# Tuning a minibinder against a mycobacterial DUF2505 protein

The starting design was a 67-residue minibinder with three helices, set against a DUF2505 domain-containing protein from Mycobacteriaceae.

Target: MEHTLAFAAPAAQIHALFVSEDYWRSLAGFYRRLDPGTELTEFRAAGGGADVALRQVLPRADLPQIARKVIPVDMVITRRQHFAAYDAEKHWATGTFEATMPRAPGRLRGDYELSDTGTGCSFRVRSSCKVSIPLIGGTLEDLVLTNMRIMFNAERDFTAGRLSARG

Starting design: MPKYFLEISYILVFVMRFPIMEMRKNGKPTEEDKKKIRKSLEKIIEFFKEFDKEDKKEIKELKKKFE

This is the structural model for those sequences.
């Protein structure tokens, strides 16, 4: 799955947020509205890029009834992000992400491309997920990938709000 | 218990977070996204005949949040 998000700011400015610890702490705070146990568990800036890890926890008591029948523990999502250094000559940057849950089928991975446009920048996301379950795996992949598309749209809106606040 | 029920339950919880994220201010699903989610949830209900009435009701309530 591929989708493109737009920001009304240059790619360099958006990249600066993505390699900022303050940005990821703020994003973790935003996610605590959904997953109260969300924490920034790793942030390392090096060479103009960054490596980021978020741990999102939904307590078992907050799971819907159907899931509590079969999930004996809190639901933990580990999300890792890597951002390469901004390339000022090409006016773009790249990155990768990976998200995992214990015992969930498949693995969600993707890559990013951030590049200047005439009116700001374009943030391209390519996501893949493989669910090796006969007959229903493709349906589950569609759910995961559509969910990720919606989450990235929410993160775009969050990020755009921070640009306005910095003004 | 059907094979893969645990794995599918993790994915359902992942999707169920959408109603919380659809707080009407951030990341609104497109009409196409809503349709895909509803169709996929219908297929899951049909695939697992061993869902009891309360389980099916819970998935149907989730589907309604994407209408």

Helix 1 made most of the contacts, laying Tyr10, Ile11, Val13 and Phe14 against a largely hydrophobic target surface. Helix 2 ran along the target helix bearing Leu143, while helix 3 met target Gln65, Ile66 and Lys69.

All structures and effects on binding here were computational predictions, not measurements. Each mutant was built on, and compared with, the best design so far, called the incumbent.

## 1. Leu6Phe/Thr30Ser

Carrying Leu6Phe/Thr30Ser, the binder was predicted to bind much like the incumbent. Phe6 lay against target Val70 and Arg103 just as leucine had, and loop residue 30 gave up only a glancing contact with target Arg149. The larger ring found no new partner, and the starting design stayed.

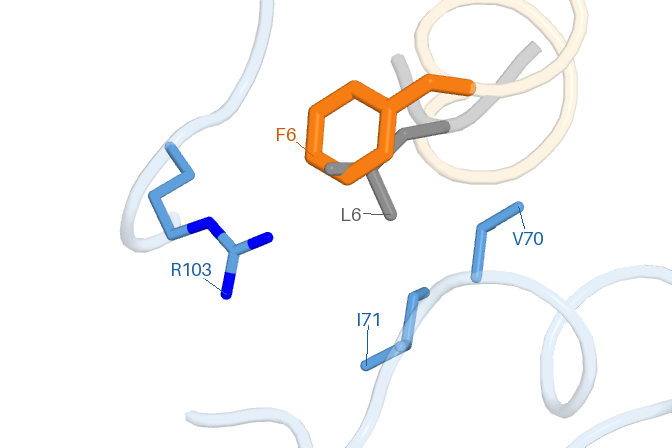
Leu6Phe beside target Val70, Ile71 and Arg103, with the old side chain gray, the new one orange and target residues blue. These views use one predicted model apiece and draw its polar contacts as dashes; the text follows the consensus of the predictions, so the two can differ.

## 2. Phe5Tyr/Phe18Leu/Met21Lys

With Phe5Tyr/Phe18Leu/Met21Lys, predicted binding rose sharply. In helix 1, Tyr5 kept target Val70 but lost Ile66. Leu18 held target Asn147 and Ile150 and added Met151, which residue 21 released along with Leu34. Binder Arg17 gained a hydrogen bond to target Gln56. Leucine may have let the helix seat better, though no mutation was tested alone. This became the incumbent.

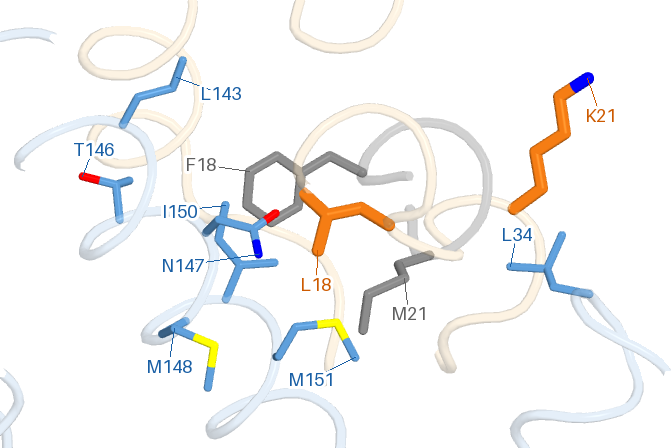
Phe18Leu and Met21Lys with target Leu34, Asn147, Ile150 and Met151.

## 3. Gly27Val/Asp55Trp

Adding Gly27Val/Asp55Trp was expected to weaken binding. Val27, in a loop, settled against target Ala154 and Asp157, which glycine had only grazed. In helix 3, Trp55 kept target Ile66 and reached Ala67 but forfeited the salt bridge to Lys69. The extra packing perhaps could not repay that loss, and the pair was dropped.

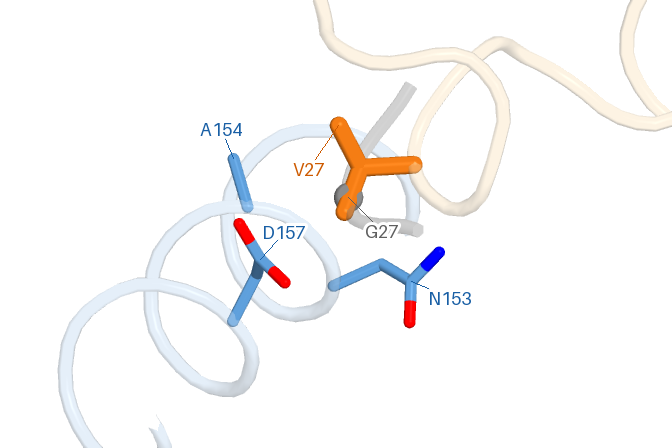
Gly27Val near target Asn153, Ala154 and Asp157.

## 4. Leu12Met/Arg24Gln/Asn26Trp/Ser40Thr

Carrying these four mutations, the binder was modelled as binding less well than the incumbent. Met12 gained packing on target Ile66, Thr40 on Thr139, and Trp26 on Phe30, Arg33 and Ala154. However, Gln24 lost arginine's salt bridge and hydrogen bond to target Asp157, and residue 26 lost its backbone bond to Asn153. Those polar losses may have outweighed the gains; the incumbent stood.

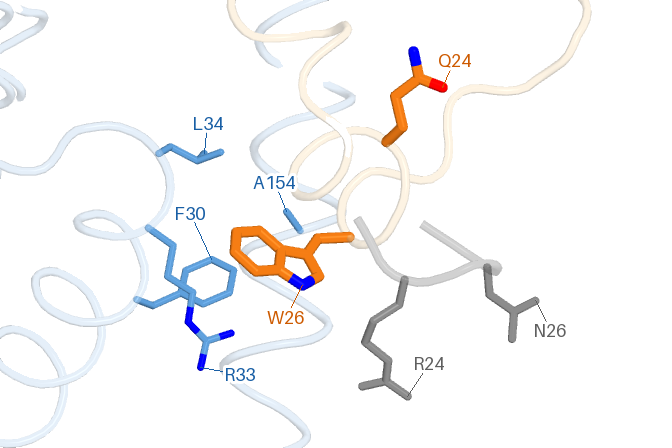
Asn26Trp and Arg24Gln with target Phe30, Arg33, Leu34 and Ala154, the old binder laid onto the new pose.

## 5. Asn26Gly/Ser40Asn

With Asn26Gly/Ser40Asn, predicted binding stayed about level. Gly26 kept the backbone hydrogen bond to target Asn153 and added one to Arg156, so that contact needed no side chain. In helix 2, Asn40 extended serine's contact with target Leu143 to Thr139 and hydrogen-bonded to Asp142. These additions brought no clear benefit, and neither mutation was kept.

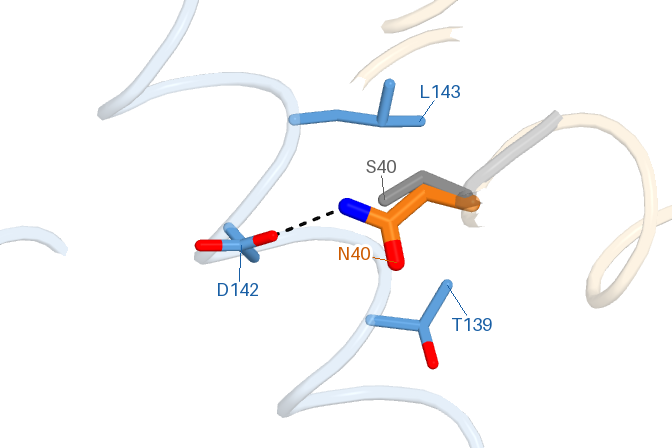
Ser40Asn beside target Thr139, Asp142 and Leu143.

## 6. Ile8Asn/Phe14Tyr

Adding Ile8Asn/Phe14Tyr was expected to make binding far weaker. Asn8 gave up isoleucine's packing on target Ile136 and Leu140. Residue 14 left target Val144, Asn147 and Met148 for Pro64, and the whole binder shifted. Burying a hydroxyl without a partner is costly, which could explain tyrosine's departure, though the polar Asn8 may have contributed. Both were discarded.

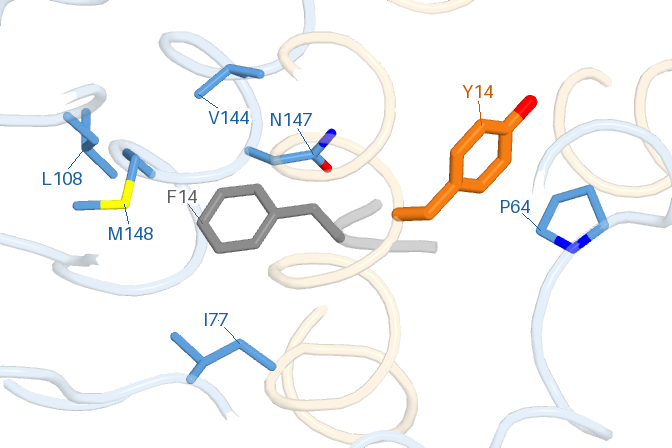
Phe14Tyr with target Pro64, Val144, Asn147 and Met148.

## 7. Pro29Glu/Glu58Gln

Carrying Pro29Glu/Glu58Gln, the binder was predicted to bind far worse. Glu29 still touched target Ile150, as proline had. In helix 3, Glu58 had hydrogen-bonded to the backbone of target Gln65 and Ile66; glutamine kept only the Ile66 bond and lost contact with Pro64. Binder Arg24 also lost its salt bridge. A carboxylate may suit that backbone better, or removing proline may have loosened the loop. The incumbent remained.

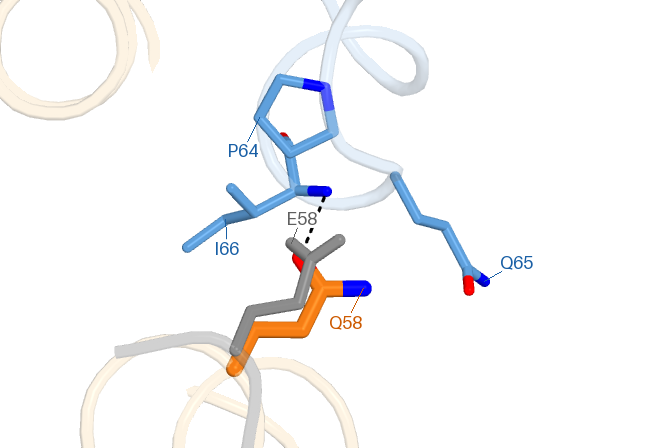
Glu58Gln beside target Pro64, Gln65 and Ile66.

## 8. Tyr4Phe/Glu7Asp/Arg24Tyr/Glu58His

With this set, computed binding fell steeply. Phe4 lost tyrosine's packing on target Ile133 and Pro134, Tyr24 lost the hold on target Asp157, and His58 made none of glutamate's contacts. Residue 7 remained marginal. Widely separated anchors failed together, so no single mutation could be blamed, and none was kept.

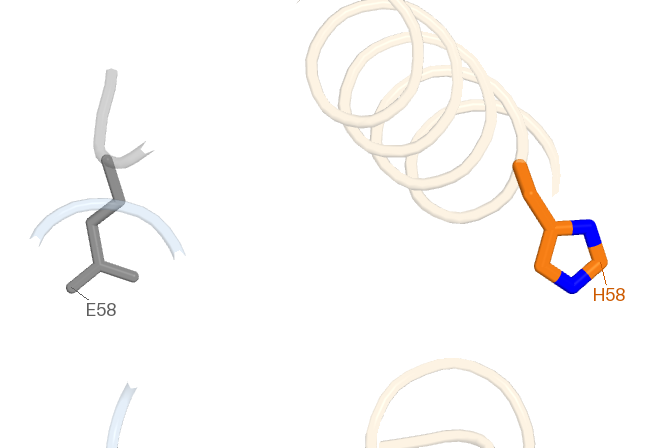
Glu58His, with the old binder laid onto the new pose and no target residue near enough to draw.

## 9. Tyr10Phe/Arg17Tyr/Asn26Asp/Lys36Thr

Adding these mutations was expected to weaken binding greatly. Phe10 retained target Ile71, Met75 and Arg103. Tyr17, however, lost arginine's salt bridge to target Asp35 and hydrogen bond to Gln56, turning toward Asp62 as the pose shifted. Asp26 lost the bond to target Asn153, while residue 36 stayed peripheral. Losing the charged anchor at 17 was a plausible cause, and the set was dropped.

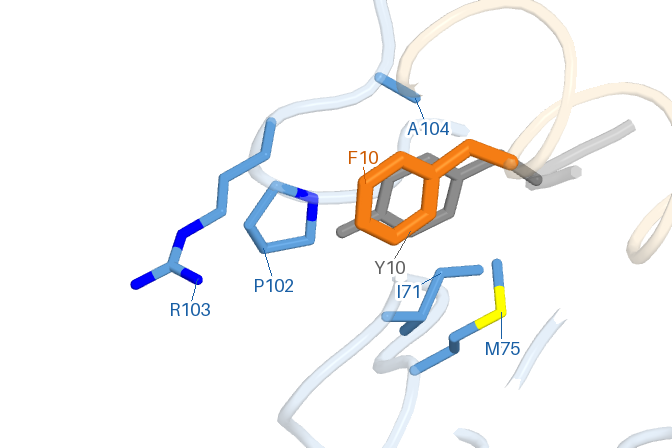
Tyr10Phe among target Ile71, Met75, Pro102, Arg103 and Ala104.

## 10. Ser40Asp/Phe47Asn

Carrying Ser40Asp/Phe47Asn, the binder was predicted to bind better than the incumbent. In helix 2, Asp40 kept target Leu143 and added Thr139 and Asp142, despite the like charge. Asn47 touched target Leu135 and Ile136, as phenylalanine had. Binder Tyr10 also reached target Met101. The contacts did not readily explain the improvement, but both mutations were carried forward.

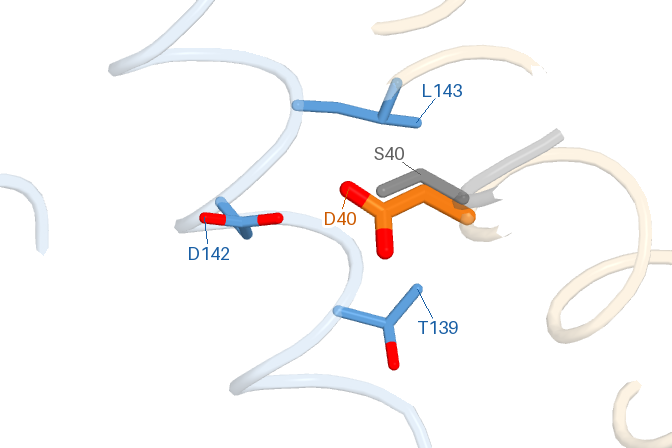
Ser40Asp beside target Thr139, Asp142 and Leu143.

## 11. Leu18Gln/Glu58Asp

With Leu18Gln/Glu58Asp, predicted binding went down. Polar Gln18 lost target Met151 and only brushed Asn147 and Ile150, where leucine had packed. The shorter Asp58 kept its backbone bond to target Ile66 but no longer reached Gln65 or Pro64. Charge alone evidently did not preserve glutamate's contacts, though either mutation could have caused the decline. Neither was kept.

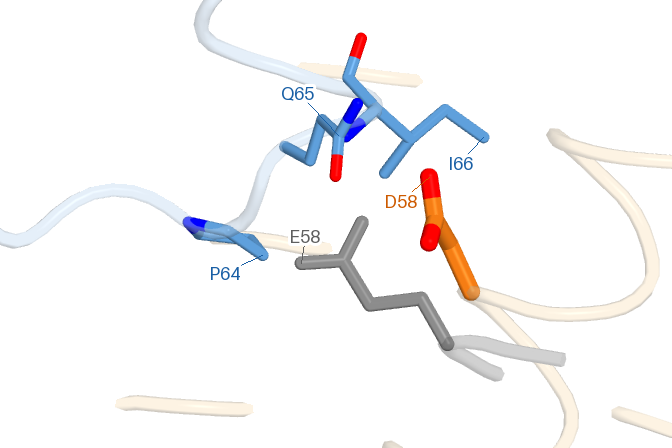
Glu58Asp beside target Pro64, Gln65 and Ile66.

## 12. Ile8Ala/Ser9Val/Val15Ala/Glu22Met

Adding these helix 1 mutations was expected to tighten binding. Ala8 largely withdrew from target Ile136 and Leu140, while Val9 extended serine's contact with target Ala67 to Ile66 and Val70. Ala15 kept target Leu143, added Val144 and formed a backbone hydrogen bond to Asn147. Residue 22, previously marginal, now rested on target Ile150. Smaller side chains at 8 and 15 perhaps let the helix sit closer. All four joined the incumbent.

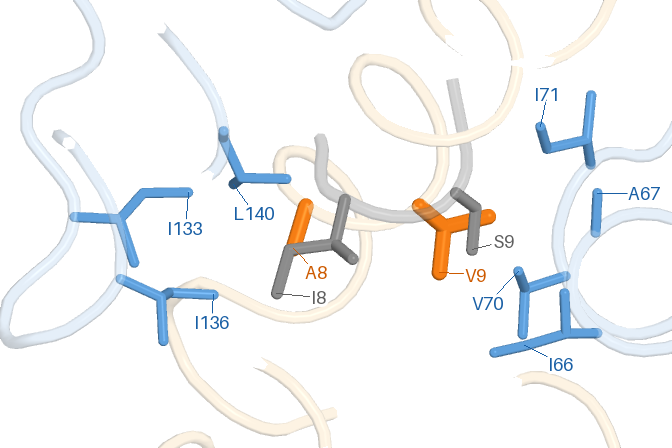
Ser9Val and Ile8Ala with target Ile66, Ala67, Val70, Ile136 and Leu140.

## 13. Val9Ile/Ala15Phe/Ile37Lys/Glu58Trp

Carrying this set, the binder was modelled as binding far worse. Phe15 reached target Ile77, Met101, Leu108 and Val144, apparently crowding binder Phe14, which lost the last two. Ile9 kept only target Ala67, Lys37 traded packing on target Leu143 for a backbone hydrogen bond, and Trp58 lost the bond to target Ile66. The added bulk seemed to displace good contacts, and the incumbent stood.

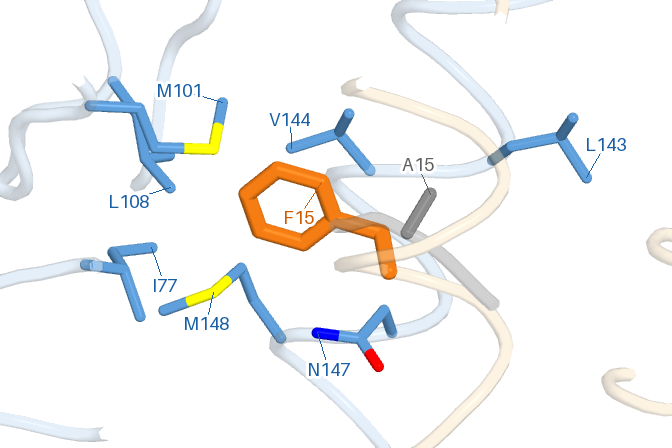
Ala15Phe among target Ile77, Met101, Leu108, Val144 and Asn147.

## 14. Tyr4Phe/Phe14Met/Phe51Leu

With Tyr4Phe/Phe14Met/Phe51Leu, computed binding barely moved. Phe4 kept target Ile133 and Pro134, suggesting that its detachment in mutant 8 depended on context. Met14 retained target Ile77, Met101 and Val144, missing only Leu108, and Leu51 still met target Ile66. These hydrophobic exchanges appeared tolerable, but were not carried forward.

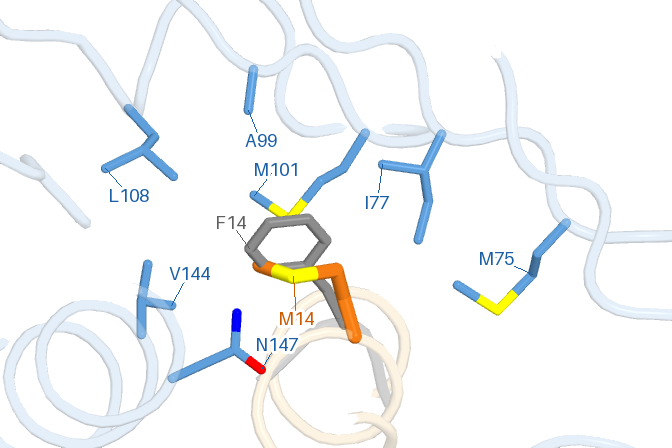
Phe14Met among target Ile77, Met101, Leu108 and Val144.

## 15. Leu18Glu/Lys21Glu/Asp55Glu

Adding Leu18Glu/Lys21Glu/Asp55Glu was expected to weaken binding. Glu18 abandoned target Ile150 and Met151 and sat near the like-charged Asp35. Lys21 had by now formed a salt bridge to that aspartate and a hydrogen bond to the backbone of target Leu34; glutamate lost both. Glu55 preserved the bridge to target Lys69, leaving the acids at 18 and 21 as likelier causes. The set was discarded.

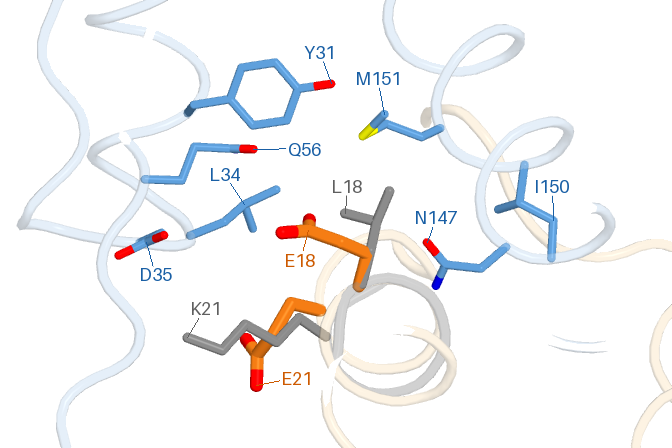
Leu18Glu and Lys21Glu with target Leu34, Asp35, Ile150 and Met151.

## 16. Glu7Leu/Arg17Lys/Ile37Leu

Carrying Glu7Leu/Arg17Lys/Ile37Leu, the binder was predicted to bind far worse, and could not be placed reliably on the target. Previously, Glu7 had touched target Ile133, Arg17 had engaged target Asp35, Gln56 and Leu58, and Ile37 had rested on target Leu143 and Thr146. Lysine may not reproduce arginine's hydrogen bonding, but without a trustworthy pose the cause stayed open. The incumbent remained.

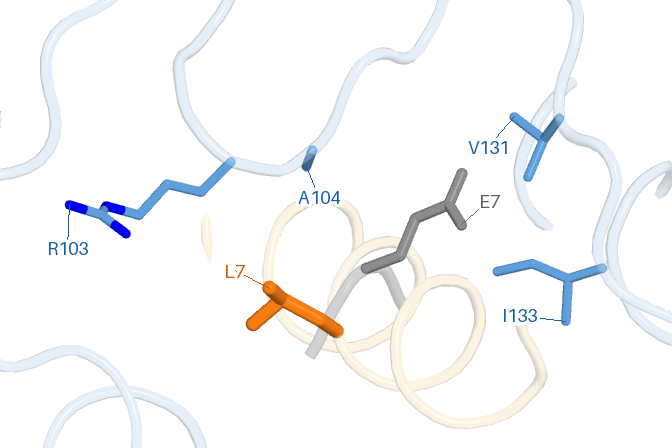
Glu7Leu near target Arg103, Ala104, Val131 and Ile133, the mutant laid onto the earlier design's pose.

## What this target wants

The best design was mutant 12, which also inherited the mutations of mutants 2 and 10. Its modelled interface was confident, and its predicted binding far exceeded the starting design's.

Best design: MPKYYLEAVYILVFAMRLPIKMMRKNGKPTEEDKKKIRKDLEKIIENFKEFDKEDKKEIKELKKKFE

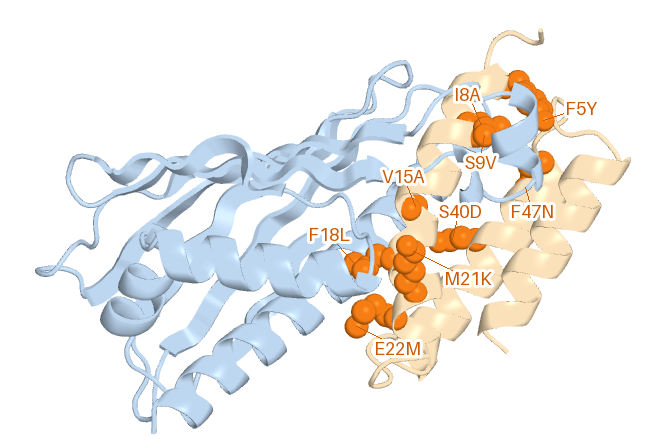
The whole final complex, with the target pale blue, the binder pale orange and side chains that differ from the start as orange spheres.

Because mutations came in groups, preferences at single positions remained inferences. The predictions favored a closely fitting, hydrophobic face on helix 1: phenylalanine or methionine at 14 against target Ile77, Met101 and Val144, supported by Tyr10, Ile11 and Val13. Around this core they favored alanine at 8 and 15, valine at 9, and Leu18 and Met22 against target Ile150. In helix 2, Ile37 covered target Leu143, and positions 40 and 47 accepted polar residues.

At the edges, they favored Arg17 and Lys21 facing target Asp35, an acid at 55 for target Lys69, and glutamate at 58 for the backbone at target Ile66. Every mutant that replaced Arg17 or Glu58 fared worse. The predictions also argued against a hydroxyl at 14, bulk at 15, polar side chains at 18, and acids near target Asp35.